Biochemist: The target is UPF0122 protein ENL71_09885, from Caldicellulosiruptor.

Target sequence: MQQENKVYLSLLYDFYKDFLTERQKKIIELYVNEDLTLGEISKELGISRQGVFDAFRKAEMVLKKYEAKLKLADRYYKNIGLIDEVLQKLRRIYDRYKDEEIMSIINSIQEWQDNV

Starting minibinder: SLSKSDKSRVFFAIQAITAVIQELGGGGKEAKKYFDKFIAVYKTDDKKALEIAEEFFQNVEDNKGKFKGDKAKSLVDLLLIATELLILIYKKAN

In silico complex, binder last:
Amino acid sequence: MQQENKVYLSLLYDFYKDFLTERQKKIIELYVNEDLTLGEISKELGISRQGVFDAFRKAEMVLKKYEAKLKLADRYYKNIGLIDEVLQKLRRIYDRYKDEEIMSIINSIQEWQDNV
Amino acid sequence: SLSKSDKSRVFFAIQAITAVIQELGGGGKEAKKYFDKFIAVYKTDDKKALEIAEEFFQNVEDNKGKFKGDKAKSLVDLLLIATELLILIYKKAN
Repeated sequence: MQQENKVYLSLLYDFYKDFLTERQKKIIELYVNEDLTLGEISKELGISRQGVFDAFRKAEMVLKKYEAKLKLADRYYKNIGLIDEVLQKLRRIYDRYKDEEIMSIINSIQEWQDNV
Repeated sequence: SLSKSDKSRVFFAIQAITAVIQELGGGGKEAKKYFDKFIAVYKTDDKKALEIAEEFFQNVEDNKGKFKGDKAKSLVDLLLIATELLILIYKKAN
């Protein structure tokens, strides 16, 4: 539950970090990349626990605001889902016919997917 | 130059801008003309890409009063926000 929310928050951060203040960036990075609790972040930065909580909440609100508008994370997930569906169909065709051109197409799509 | 993460953000921001321009229809014709200039250079010339993104932002901002109705105004706001993200990404790269 918290791990899945942290993964989603990390994705939103990756897309929208330029809209955050430097303090907000630092707090999100310590939370998602270093796995610090808000209390540990408070000690690390020398900021009150309430100050960290308030900045974290505001950062989260900013990230979610831009995602509600731009939906870049949603587009990313849909893109991955579509590619996975196409790959599954191509693998079934390959399994049936063993056409090496199909395998070449599969490999090309996987290379593109690894670079997105 | 852009990092791999920045290239991914640019790719999806371009998708968002293109979708908004298409949704504007005939009202988005000039915006499309400007944004096509960005598309032509964004992979090869970071300074030109930034310059064009800034020109595009200013053109949309200057013309936003021509758009009537809540839907069109919301689409223009989206266009400005997505373009601001591009500007921020490319300013950091330059």

Structural biologist: Every structure and binding outcome here comes from computation rather than experiment.

Biochemist: What does Q15L do, on helix 1 of the binder?

Structural biologist: It is predicted to diminish binding sharply. The binder's Gln15 only grazes target Arg75, yet with leucine the model cannot place the binder reliably. A polar side chain may suit that charged neighbour better. The start remains our parent sequence, which changes only when a variant improves on it.

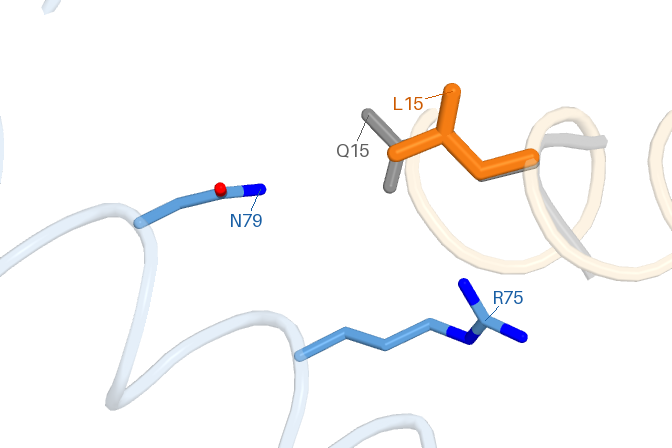
Q15L beside target Arg75 and Asn79, with the old side chain gray, the new one orange and target residues blue. These views use one predicted model apiece and draw its polar contacts as dashes; the text goes by what most predictions agree on, which may be fewer bonds.

Biochemist: What about I81K, on helix 4?

Structural biologist: That is a predicted loss. Binder Ile81 rests against target Tyr66, Lys69 and Leu70. The lysine's contacts are uncertain, but it would bring a positive charge into a largely hydrophobic patch that already contains one.

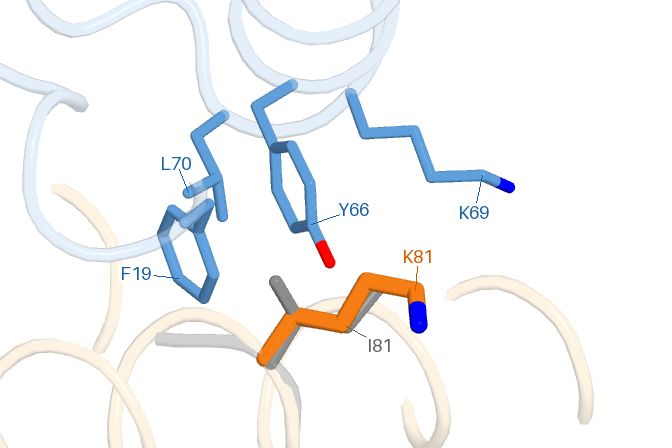
I81K with target Phe19, Tyr66, Lys69 and Leu70.

Biochemist: And R9I/A19V, both on helix 1?

Structural biologist: The modelled interface deteriorates badly, leaving no dependable arrangement. Binder Arg9 hydrogen-bonds to the backbone of target Asp14, lies against Phe15 and forms a salt bridge with Asp18, while binder Ala19 brushes target Arg75. Isoleucine cannot make arginine's polar bonds, though either replacement could be responsible.

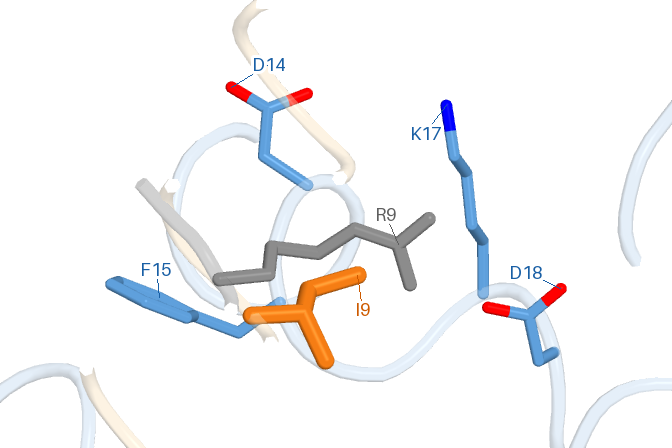
R9I overlaid on the parent pose, near target Asp14, Phe15, Lys17 and Asp18.

Biochemist: How does F12G fare?

Structural biologist: It is expected to reduce affinity. Binder Phe12, on helix 1, nestles among target Phe15, Arg75, Tyr76 and Asn79. No clear complex emerges with glycine, which probably leaves that space empty and may also loosen the helix.

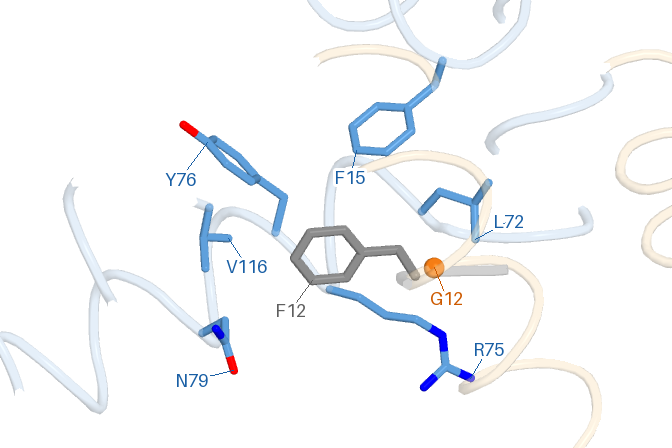
F12G overlaid on the parent pose, among target Phe15, Arg75, Tyr76 and Asn79.

Biochemist: What happens with Q15W?

Structural biologist: This variant is far less likely to bind, by the model. Glutamine's light contact with target Arg75 gives way to an unresolved interface. The large indole ring may be hard to accommodate at this polar edge.

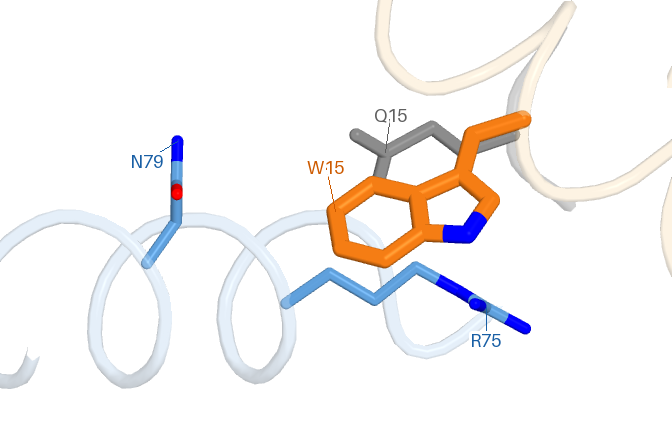
Q15W near target Arg75 and Asn79.

Biochemist: And the pair K4L/I81Y?

Structural biologist: A large predicted loss, with no trustworthy geometry. Binder Lys4, early in helix 1, hardly reaches target Asp114, whereas binder Ile81 sits against target Tyr66, Lys69 and Leu70. I suspect tyrosine crowds that patch, but the two effects cannot be separated.

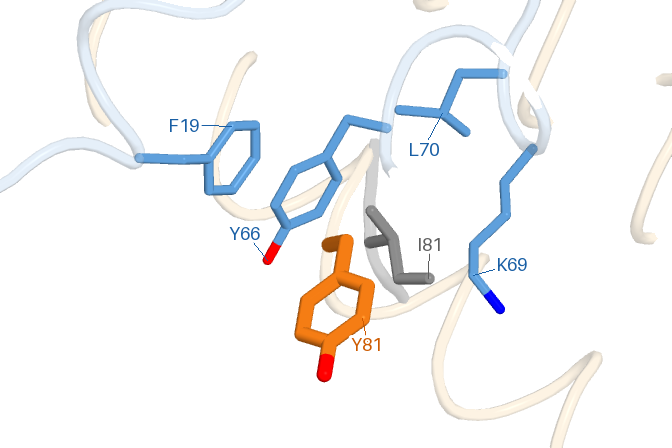
I81Y with target Phe19, Tyr66, Lys69 and Leu70.

Biochemist: What does F12M/L85K give?

Structural biologist: Predicted binding falls steeply, and the new contacts are unknown. The binder loses its aromatic ring beside target Phe15 and Tyr76, and on helix 4 it exchanges Leu85, which contacts target Phe19, for a charged residue. Either change could spoil hydrophobic packing.

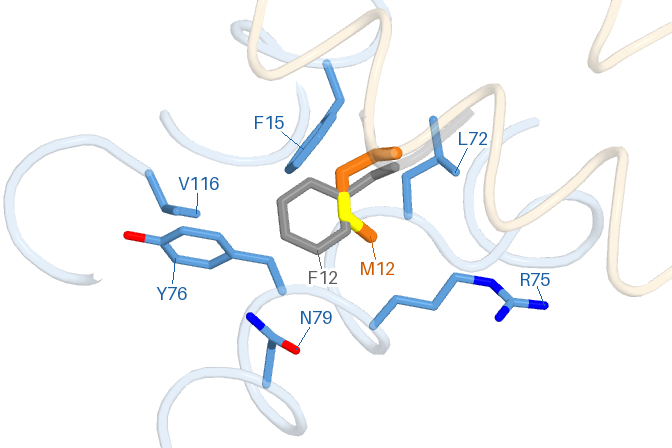
F12M overlaid on the parent pose, among target Phe15, Arg75, Tyr76 and Asn79.

Biochemist: How about S8F, on helix 1?

Structural biologist: The modelled interface deteriorates. Binder Ser8 makes only marginal contact with target Phe15 and Val116, and with phenylalanine the binder's position becomes uncertain. A rigid ring may fit that gap poorly.

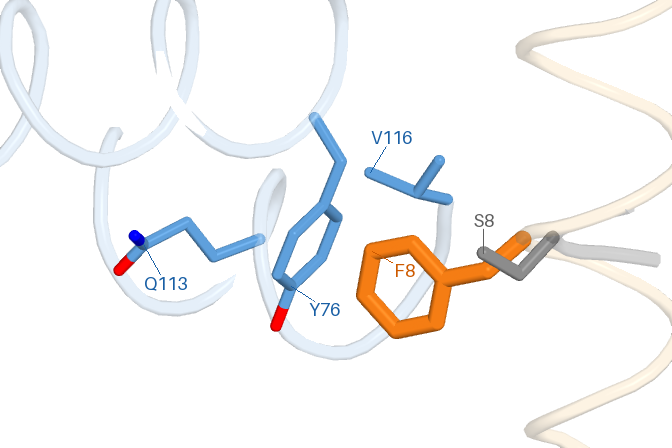
S8F near target Tyr76, Gln113 and Val116.

Biochemist: And A13K, further along that helix?

Structural biologist: It is expected to reduce affinity greatly. Binder Ala13 just reaches target Leu72, and the variant finds no convincing placement. Lysine is plausibly too long and too charged for this nonpolar spot.

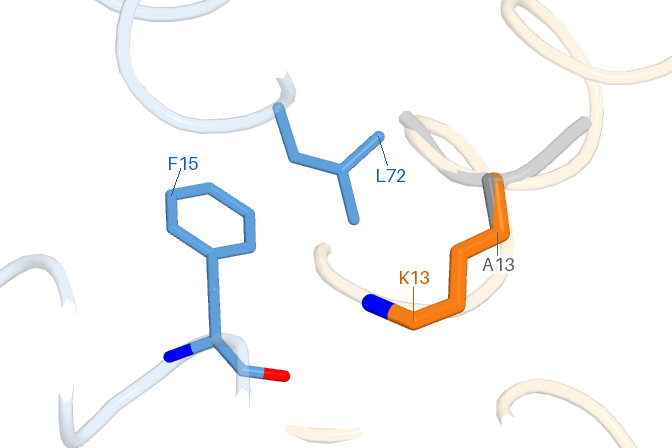
A13K overlaid on the parent pose, beside target Phe15 and Leu72.

Biochemist: What comes of R9Q/E84V?

Structural biologist: A heavy predicted loss, without a defined binding mode. Glutamine cannot reproduce binder Arg9's salt bridge to target Asp18, and valine may not preserve the contact between Glu84, on binder helix 4, and target Phe19. Their shares of the loss are unclear.

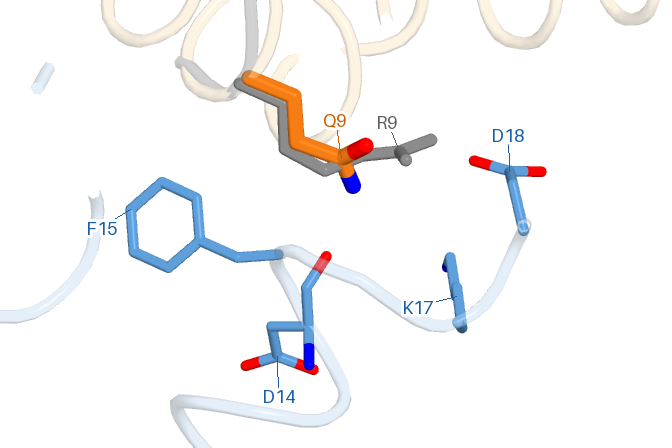
R9Q overlaid on the parent pose, near target Asp14, Phe15, Lys17 and Asp18.

Biochemist: And E84L/I89N, both on helix 4?

Structural biologist: By the model, binding becomes much less likely. In the parent sequence, Glu84 lies against target Phe19 and Ile89 skims target Asp18. The variant has no reliable structure, and those old contacts do not explain so large a drop.

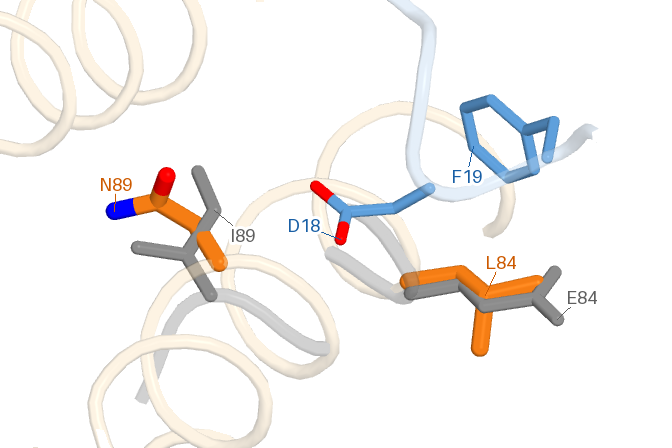
E84L/I89N overlaid on the parent pose, beside target Asp18 and Phe19.

Biochemist: What does Q15I do?

Structural biologist: It is predicted to diminish binding severely, leaving the complex undefined. Leucine, tryptophan and isoleucine all fare alike, which suggests that binder Gln15's polarity matters more than its faint contact with target Arg75 implies.

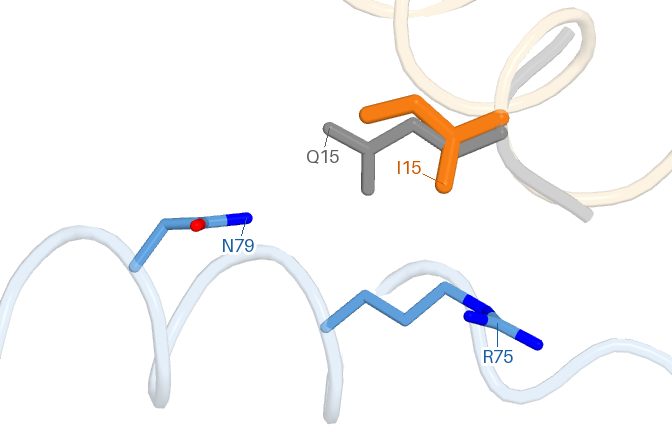
Q15I near target Arg75 and Asn79.

Biochemist: How does A16D/L85V compare?

Structural biologist: Predicted binding is about unchanged, though the binder adopts a different pose. Its Ala16, on helix 1, lightly touches target Leu70, Leu72 and Arg75, whereas aspartate forms a salt bridge with Arg75 and a hydrogen bond to Asn79. Binder position 85 moves from target Phe19 to Val86. With no net advantage, neither replacement is kept.

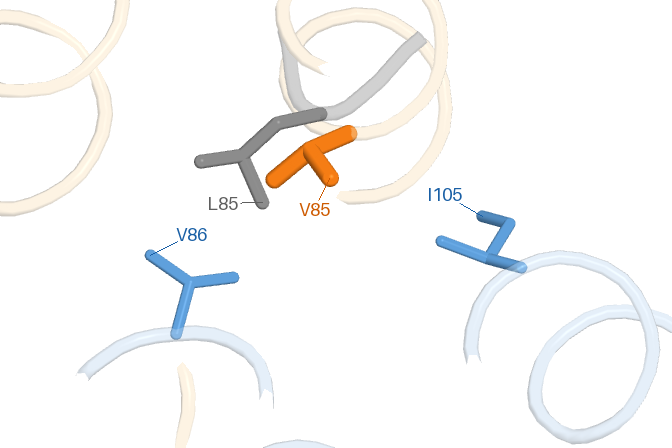
L85V near target Val86 and Ile105, with the old binder overlaid on the new pose.

Biochemist: And S8K/I81E?

Structural biologist: Expected affinity stays roughly level, so the parent sequence stands. In a shifted pose, binder Lys8 reaches target Tyr76. Binder Glu81 gives up isoleucine's contacts with target Tyr66 and Leu70 but forms a salt bridge with Lys69. Binder Phe12 and Leu78 pick up target Leu72 and Leu70, respectively, so gains and losses may cancel.

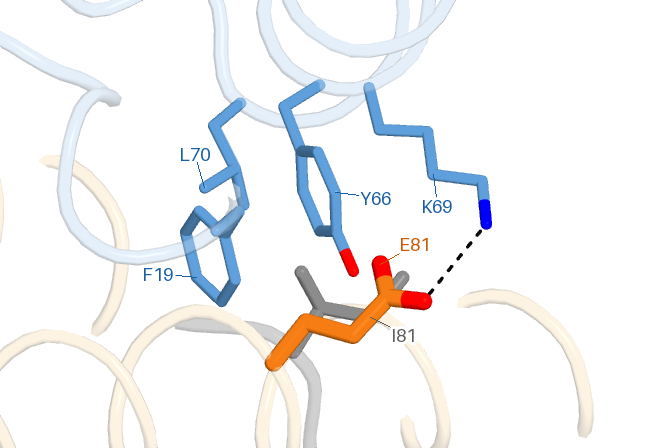
I81E with target Phe19, Tyr66, Lys69 and Leu70.

Biochemist: What about F12Y?

Structural biologist: The modelled interface improves. The pose shifts, and binder Tyr12 keeps the ring's contacts with target Phe15, Arg75, Tyr76 and Asn79, adding Leu72 and a hydrogen bond to Asn79. An aromatic ring with a polar tip seems to suit this partly polar pocket. F12Y enters the parent sequence.

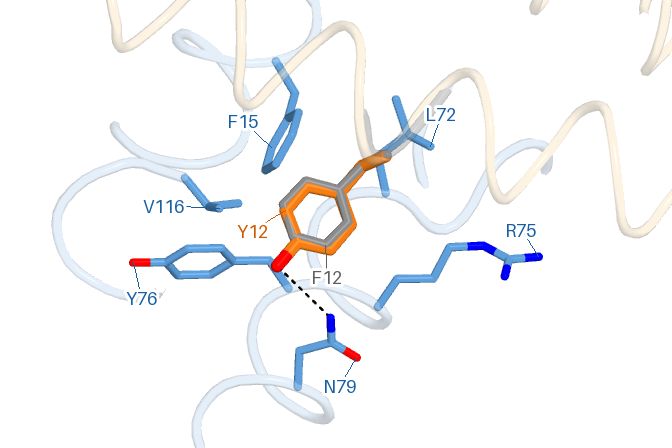
F12Y among target Phe15, Leu72, Arg75, Tyr76 and Asn79.

Biochemist: On that background, what does A19D do?

Structural biologist: It is predicted to boost binding. Where alanine scarcely meets target Arg75, binder Asp19 forms a salt bridge, the likely source of the gain. Binder Gln15 also acquires a hydrogen bond to that arginine, although binder Lys92 loses its packing against target Asp18. A19D is carried forward too.

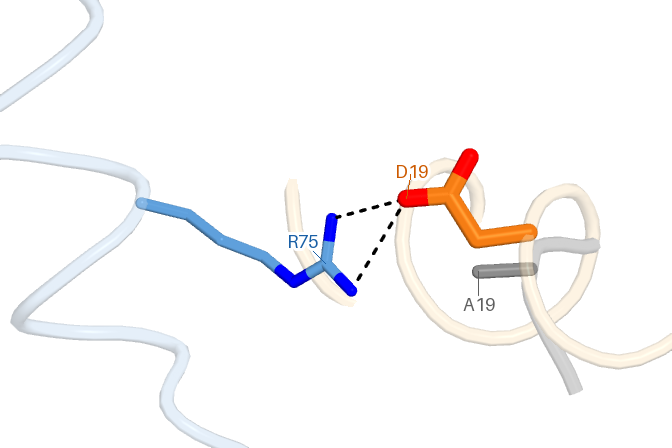
A19D beside target Arg75.

Biochemist: And F11S/A16Q, both on helix 1?

Structural biologist: That is a predicted loss, and neither is kept. Binder Phe11 lies against target Trp112 and Val116, while serine holds no lasting contact. Binder Gln16 reaches further than alanine, touching target Leu72 and hydrogen-bonding to Arg75 and the Leu70 backbone, but binder Gln15 loses its bond to target Arg75. Removing the aromatic ring may cost more than the new bonds repay, though neither replacement is assessed alone.

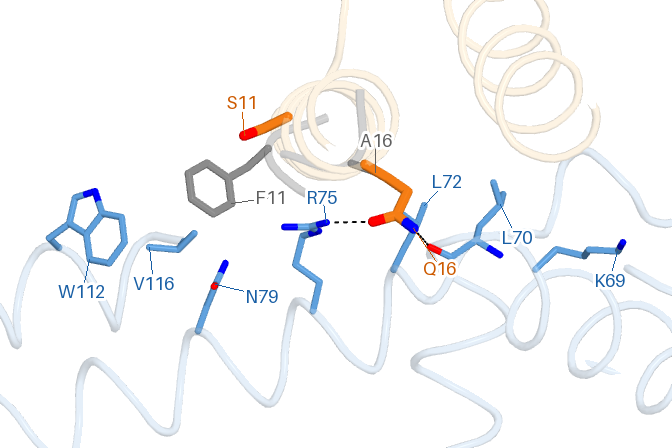
F11S/A16Q with target Leu70, Leu72, Arg75, Trp112 and Val116.

Biochemist: What happens with S8R/R9V?

Structural biologist: The pair is expected to enhance affinity, and joins the parent sequence. Unlike the short serine, binder Arg8 stretches along target Phe15, Tyr76 and Val116, hydrogen-bonding to the Val116 backbone. Binder Val9 still touches target Phe15, giving up arginine's backbone hydrogen bonds and its salt bridge to Asp18, but also removing a positive charge near target Lys17. Binder Lys92 regains its packing on target Asp18, while binder Gln15 loses its hydrogen bond. Added packing and reduced repulsion may both help, so the credit belongs to the pair.

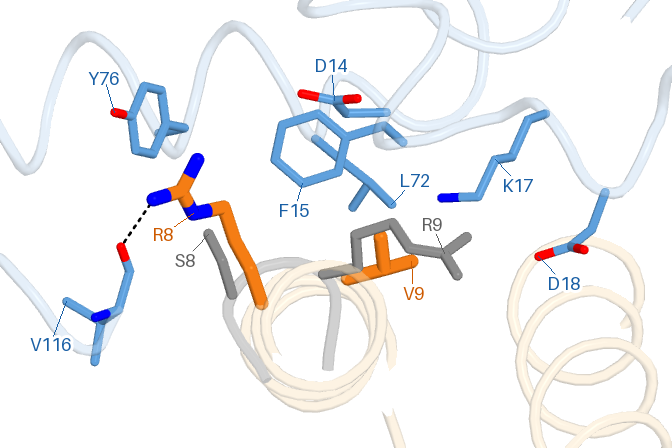
S8R/R9V with target Phe15, Lys17, Asp18, Tyr76 and Val116.

Biochemist: And K4S?

Structural biologist: The prediction is essentially unchanged, so lysine stays. Binder Lys4 hydrogen-bonds to the backbone of target Asp114, and serine makes no persistent contact. That bond apparently contributes little.

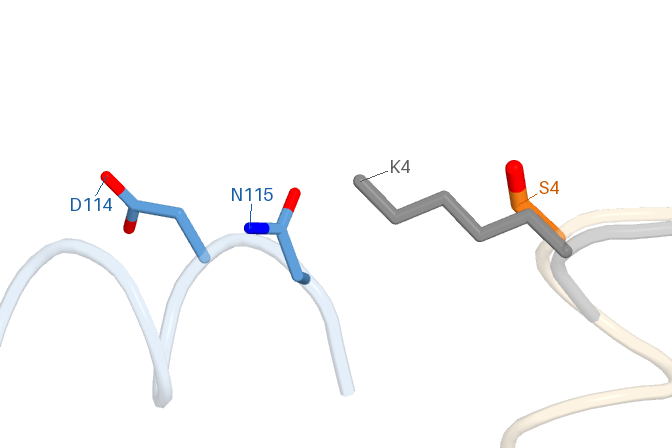
K4S near target Asp114 and Asn115.

Biochemist: Which design comes out best overall?

Structural biologist: The one carrying S8R/R9V/F12Y/A19D, which has a confidently modelled interface and a large predicted gain over the start.

Final sequence: SLSKSDKRVVFYAIQAITDVIQELGGGGKEAKKYFDKFIAVYKTDDKKALEIAEEFFQNVEDNKGKFKGDKAKSLVDLLLIATELLILIYKKAN

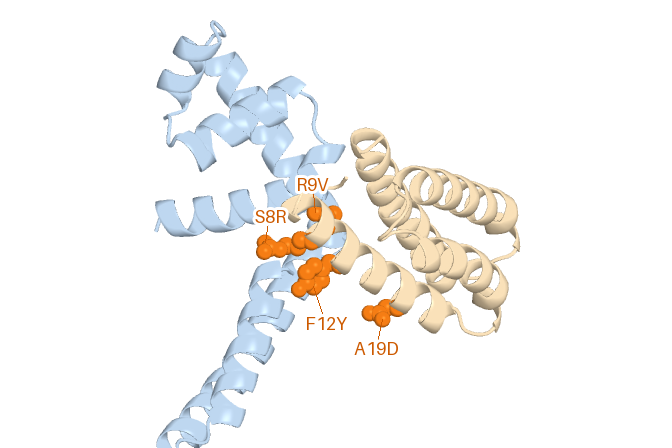
The whole final complex, with the target pale blue, the binder pale orange and side chains that differ from the start as orange spheres.

Biochemist: So what does this target want from a binder?

Structural biologist: On binder helix 1, the predictions favor tyrosine at 12, sitting among target Phe15, Leu72, Arg75 and Tyr76 and bonding to Asn79. They favor aspartate at 19 and polar glutamine at 15 near target Arg75, and a long, flexible arginine at 8 paired with valine at 9. Position 13 seems best left small, and binder Phe11 is probably worth keeping.

On helix 4, they favor retaining hydrophobic Leu78 and Ile81 against the target's Tyr66, Lys69 and Leu70 patch. Binder Glu84, Leu85 and Leu88 cover target Phe19, and binder Lys92 pairs with target Asp18.

The predictions disfavor bulky hydrophobic residues at binder position 15, glycine at 12, phenylalanine at 8, and lysine at 13 or 81. Lysine at 85 and tyrosine at 81 are also suspect, though each appears only in a pair. Extra polar bonds look most useful when the existing hydrophobic packing survives.